Student: Which surface of the target, a bacterial PepSY domain-containing protein, does this 68-residue minibinder cover?

Target: MRLVWLVIAMWGMMGAASAQSATAALQNCLPPREMQEAVASKGVVAPAMAVMTARRQVPNADVVRANLCRSSDTLVYVIMALQKDGRIVQVMIDGSTGRVKSVH

Starting binder: SKREMERRIVLHFDRANQITDPIIRRLERIKRSGDRRGHREFTRRIRRVARGHYRELFRLQRELDALG

Predicted structure:
Amino acid sequence: MRLVWLVIAMWGMMGAASAQSATAALQNCLPPREMQEAVASKGVVAPAMAVMTARRQVPNADVVRANLCRSSDTLVYVIMALQKDGRIVQVMIDGSTGRVKSVH
Amino acid sequence: SKREMERRIVLHFDRANQITDPIIRRLERIKRSGDRRGHREFTRRIRRVARGHYRELFRLQRELDALG
């Protein structure tokens, strides 16, 4: 009976680590001046391109929020889209390549 | 100039977030309260406002592209 309890504890820790990474990205978003520098230097794709990519990923939703944020040593567009039923979908787009990293 | 248009695009992006952030938090509160009709109506309102903001973003981007 003790072995089953230990397995459950291990799986719980794995889930917590994943959630912490997503939260850290949302807490480290660039202010306008830094975002302007990243766009001007071509370090990231244009903001409009990132929004269009998110629209294609979730065509039945409307983008309601978009930020450029730091995730580790990279820049990521964090885009939130609102569906008709009120559910929020988060699309994360690699800033340098413009490719979708994840959809939540 | 291109630099000025890039700045205007970034500022528009930031302004849109400033408007929508508190509205998203309110939508979440309405959802938790169990008010399904209010949640549906507020969802439609936010989506309409957001469409306006991002339509303007695309217009500014087209103006920037025309400069290059």

Tutor: Its two helices cover the target's helical patches around Pro32 and Ala48, and strands bearing Asp62, Val64, Arg65 and Leu82. All structures and binding changes here are computed predictions, not observations. Each mutant is compared with the parent, the best design so far.

Student: How does the binder mutant Arg7→Phe + Glu28→Phe compare with the parent?

Tutor: It is predicted to fall short. Phe7 keeps arginine's contact with target Gln36 and adds Pro32, while Phe28 rests against target Ile88, which glutamate only grazes. Binder Arg47, however, loses a hydrogen bond to the backbone of target Leu82. Neither swap can be blamed alone.

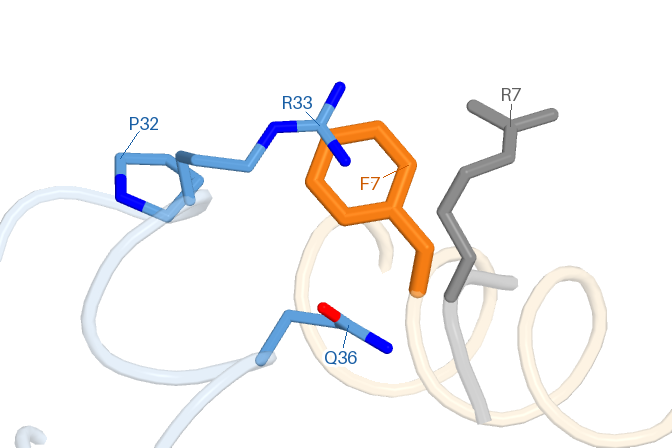
Arg7→Phe, with the old side chain gray, the new one orange, and target Pro32, Arg33 and Gln36 blue. Each close-up shows one of several predicted models, with close polar atoms joined by dashes; the description keeps to bonds found in a majority of the models.

Student: Does Thr43→Trp retain, exceed or fall short of the parent's binding?

Tutor: It falls short in the model. Threonine touches target Leu82 and Gly86; tryptophan trades Gly86 for Gln83 and Lys84. Binder Arg47 loses its salt bridge to target Asp62, so the large ring may crowd its neighbors.

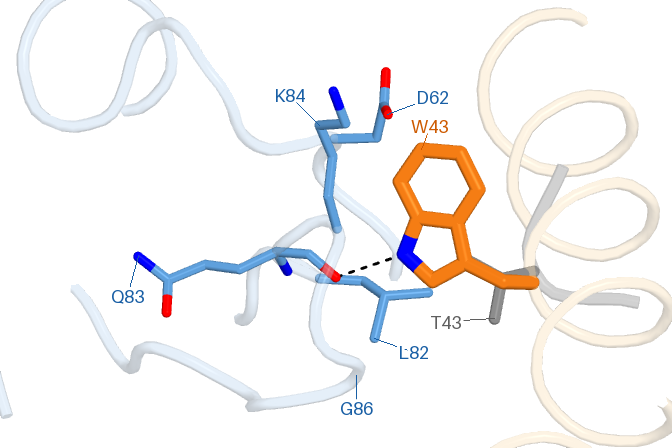
Thr43→Trp beside target Asp62, Leu82, Gln83, Lys84 and Gly86.

Student: How would you describe the impact of Arg51→Lys?

Tutor: Negative, by prediction. Lysine still touches target Asp62 but lacks arginine's salt bridge. Positive charge alone apparently cannot reproduce what the longer, forked side chain does here.

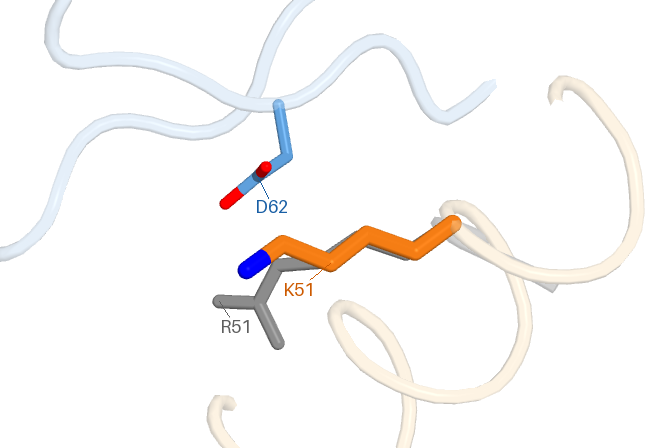
Arg51→Lys beside target Asp62.

Student: Is Asp14→Glu + Arg51→Ser tolerated without loss of affinity?

Tutor: No, predicted affinity drops sharply. Either acid at binder position 14 touches target Pro32, but serine gives up the salt bridge and all steady target contact. That loss may contribute, though the swaps are not separated.

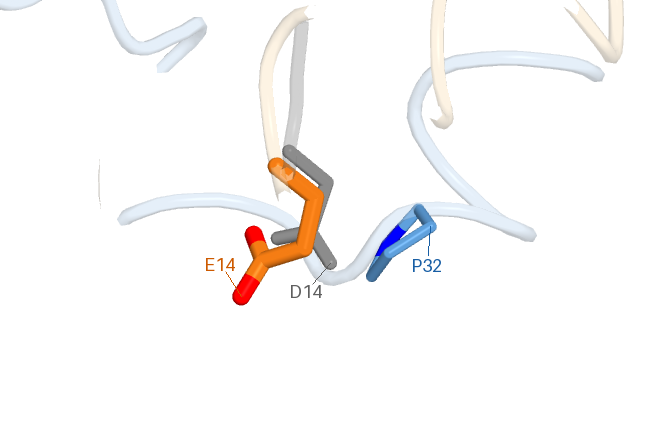
Asp14→Glu beside target Pro32.

Student: How does Arg47→Tyr compare with the parent?

Tutor: Its predicted binding is far weaker. Arginine pairs with target Asp62 and hydrogen-bonds to the Asn60 and Leu82 backbones. Tyrosine bonds to the Leu82 and Lys84 backbones, without a salt bridge. Binder Leu27, Arg51 and Phe58 also shed contacts, suggesting that the rigid ring disturbs the wider fit.

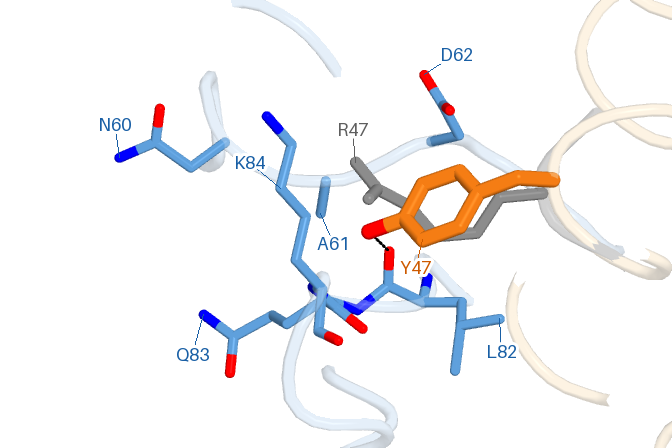
Arg47→Tyr among target Asn60, Asp62, Leu82 and Lys84.

Student: Does Arg3→Met + Glu28→Phe retain, exceed or fall short of the parent's binding?

Tutor: It is predicted to retain it. Binder position 3 only brushes target Gln36 either way. Phe28 again meets target Ile88, but binder Leu27 and Ile46 leave target Leu82, perhaps offsetting the gain.

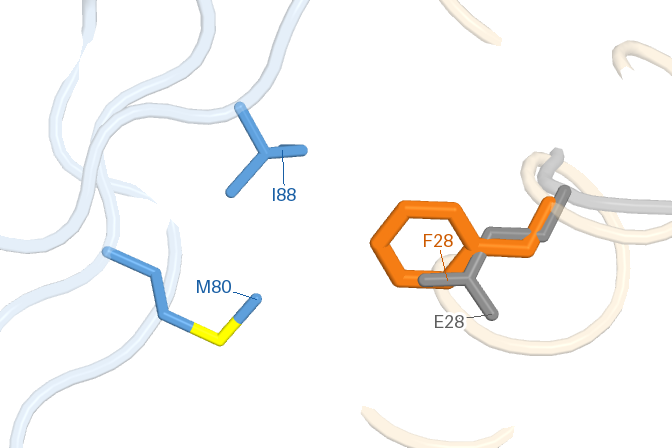
Glu28→Phe near target Met80 and Ile88.

Student: What is the impact of Arg47→Val?

Tutor: Negligible, the model suggests. Valine merely touches target Asp62, without arginine's salt bridge or hydrogen bonds. Those bonds therefore look dispensable, and tyrosine's problem is more likely its shape.

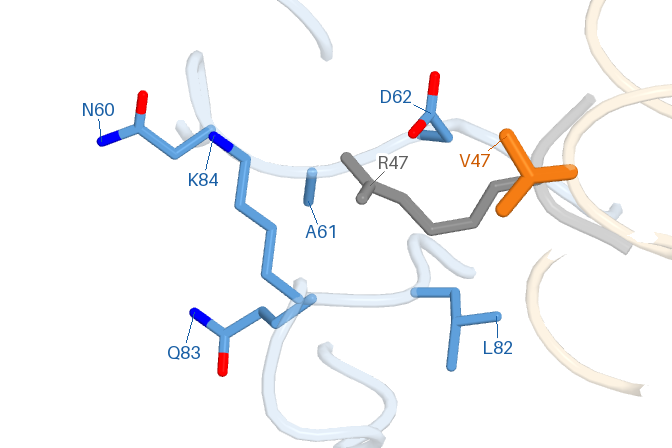
Arg47→Val among target Asn60, Asp62 and Leu82.

Student: Is Ala50→Val tolerated?

Tutor: No, computed affinity falls. Alanine sits against target Val64, and valine reaches Val63 too, but binder Tyr54 loses its own contact with target Val64. There may be too little room for a branched side chain.

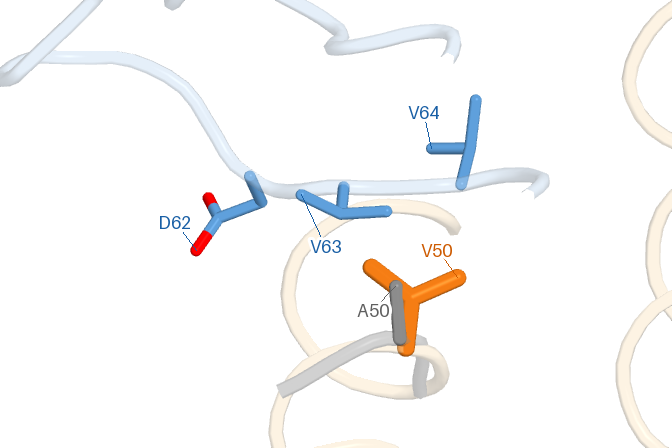
Ala50→Val beside target Asp62, Val63 and Val64.

Student: How does Leu27→Ile compare with the parent?

Tutor: It matches it closely in predicted affinity. Leucine touches target Leu82, whereas isoleucine finds no lasting partner, so this contact seems to contribute little.

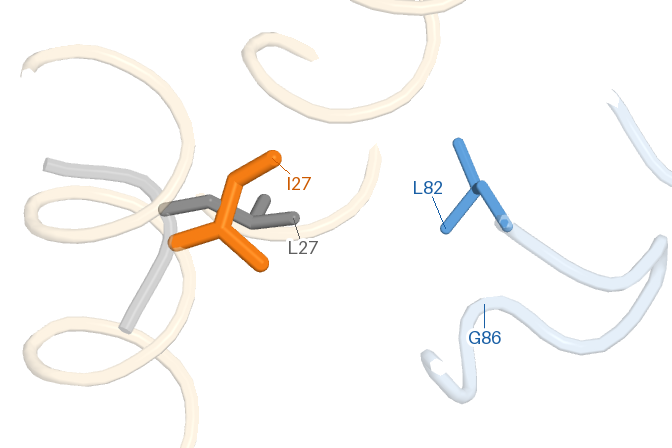
Leu27→Ile near target Leu82 and Gly86.

Student: Where does Asp14→Tyr + Thr43→Phe leave binding?

Tutor: At about the parent's level, in the model. Tyr14 keeps target Pro32, adds Pro31 and Met35, and bonds to the Leu30 backbone. Phe43, like tryptophan, trades target Gly86 for Gln83 and Lys84, and binder Arg47 again loses its salt bridge. Gains and losses may cancel.

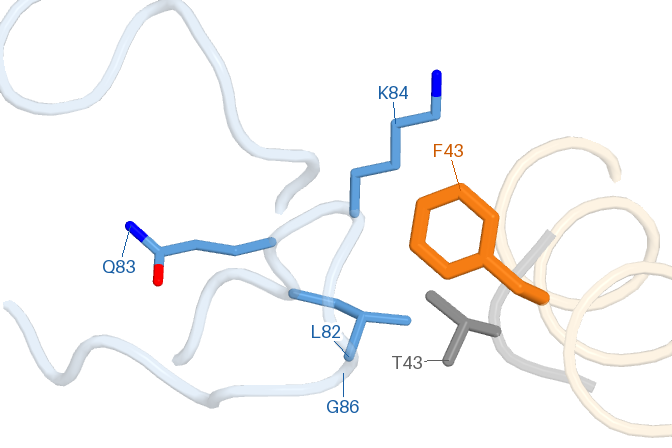
Thr43→Phe beside target Leu82, Gln83, Lys84 and Gly86.

Student: How would you describe the impact of Phe58→Met?

Tutor: Positive, by prediction, and this mutant becomes the parent. Phenylalanine touches target Ala48, Val51, Met52 and Arg55; methionine keeps only Ala48 and Met52. Binder Tyr54 shifts from target Val63 and Val64 to Arg55. A flexible nonpolar chain may let the binder settle better against this target helix.

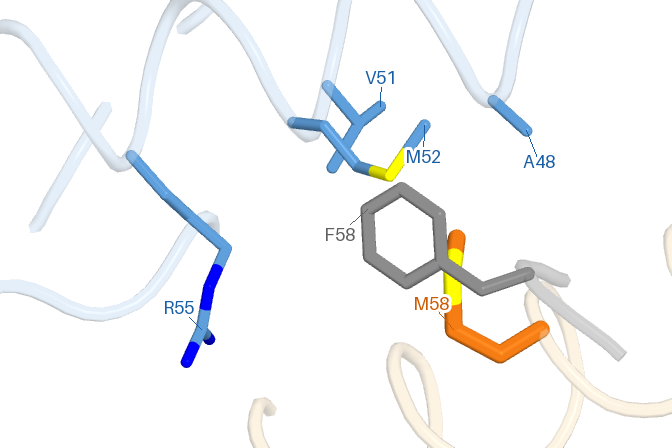
Phe58→Met against target Ala48, Val51, Met52 and Arg55.

Student: Is Arg7→Gly + Leu27→Phe tolerated in this new parent?

Tutor: No, modelled affinity declines. Glycine nearly abandons target Gln36, while Phe27 extends from target Leu82 to Gly86 and Ile88. Glycine may destabilize the helix, or the ring may crowd its neighbors; the pair leaves this unresolved.

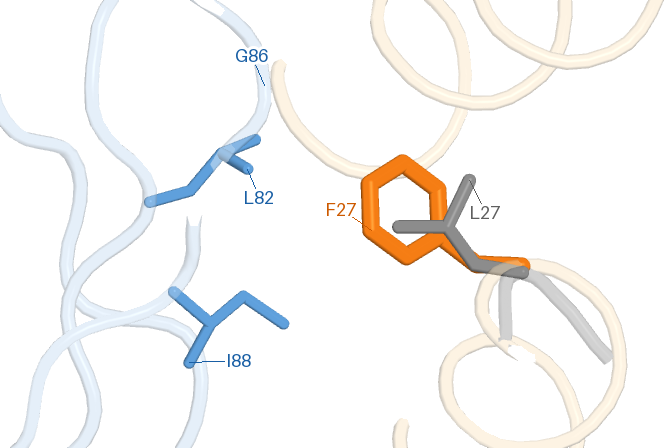
Leu27→Phe beside target Leu82, Gly86 and Ile88.

Student: How does Arg47→Met compare with the parent?

Tutor: The prediction is a close match. Methionine loses arginine's polar bonds but still lies along target Asp62, Leu82, Gln83 and Lys84, and adds Ala61. Again, charge seems optional here.

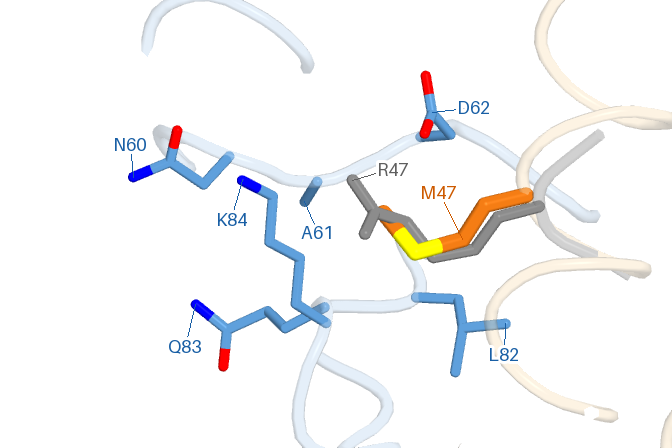
Arg47→Met among target Ala61, Asp62, Leu82 and Lys84.

Student: Does Arg47→Ser + Arg51→Asp retain, exceed or fall short of the parent's binding?

Tutor: It retains it, as computed. Both salt bridges to target Asp62 vanish; Ser47 hydrogen-bonds to that residue, while Asp51 brings a like charge close. Given the earlier losses with swaps at binder position 51, the contacts do not explain this, but Arg51 is evidently not always required.

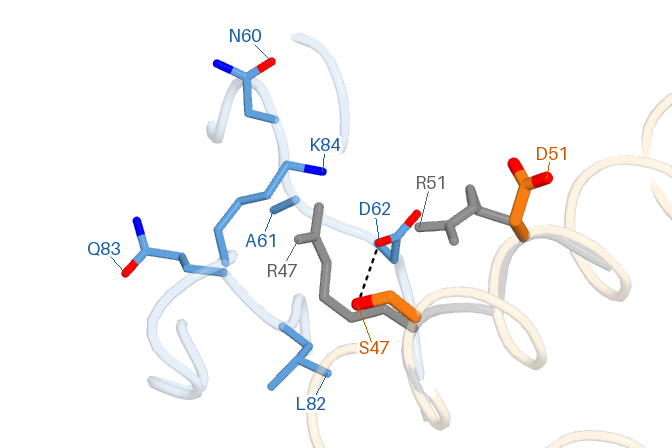
Arg47→Ser + Arg51→Asp near target Asn60, Asp62 and Leu82.

Student: What is the impact of Asn17→His + Arg47→Trp?

Tutor: Strongly negative, the model predicts. Histidine keeps asparagine's target partners, Arg65 and Ala66, and adds Val63. Tryptophan hydrogen-bonds to target Asp62 and the Leu82 backbone, but both salt bridges to Asp62 go, and binder Ile9 and Leu27 lose contacts. This echoes tyrosine at binder position 47, although histidine may share the blame.

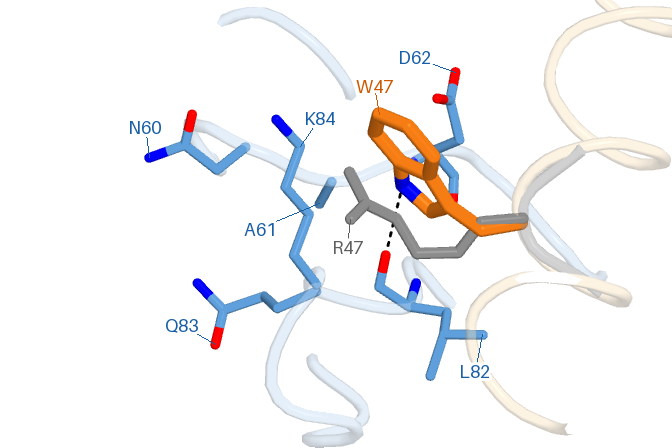
Arg47→Trp among target Ala61, Asp62, Leu82 and Lys84.

Student: Is Phe13→Ile + Ile24→Leu tolerated without loss of affinity?

Tutor: Yes, predicted affinity even improves, and both swaps are kept. Ile13 holds target Pro47 and Ala66 but gives up phenylalanine's contacts with Met35 and Val51. Leu24 touches target Val64, as isoleucine does. The contacts show no clear cause, and neither swap earns the credit alone.

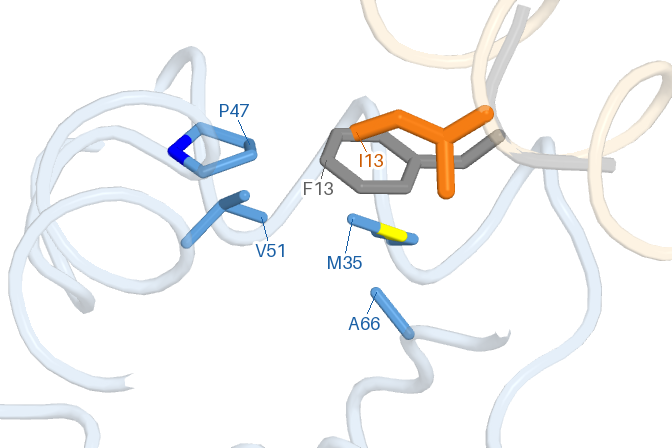
Phe13→Ile among target Met35, Pro47, Val51 and Ala66.

Student: Which design is best overall?

Tutor: The one carrying Phe13→Ile + Ile24→Leu + Phe58→Met. It is predicted to bind far better than the start, with a confidently modelled interface.

Final binder: SKREMERRIVLHIDRANQITDPILRRLERIKRSGDRRGHREFTRRIRRVARGHYRELMRLQRELDALG

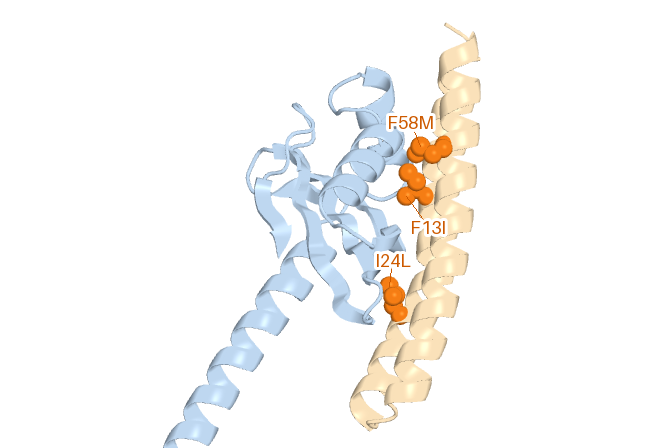
The final complex, with the target pale blue, the binder pale orange, and side chains that differ from the start as orange spheres.

Student: What does this target want from a binder?

Tutor: The predictions favor moderately sized nonpolar side chains: Met58 against target Ala48, and Ile13 against target Pro47 and Ala66 together with Leu24 against target Val64. They also favor a small Ala50, and arginine over lysine at binder position 51, opposite target Asp62.

Binder Val10, Tyr54 and Leu57 cover the target's helices, binder Asn17 and Thr20 hydrogen-bond to its strand backbone, and binder Asp21 pairs with target Arg65, though none of these is varied alone.

Binder position 47 accepts arginine, valine or methionine. The predictions argue against aromatic rings there, tryptophan at 43 and valine at 50. On this surface, fit appears to matter more than added bulk or extra contacts.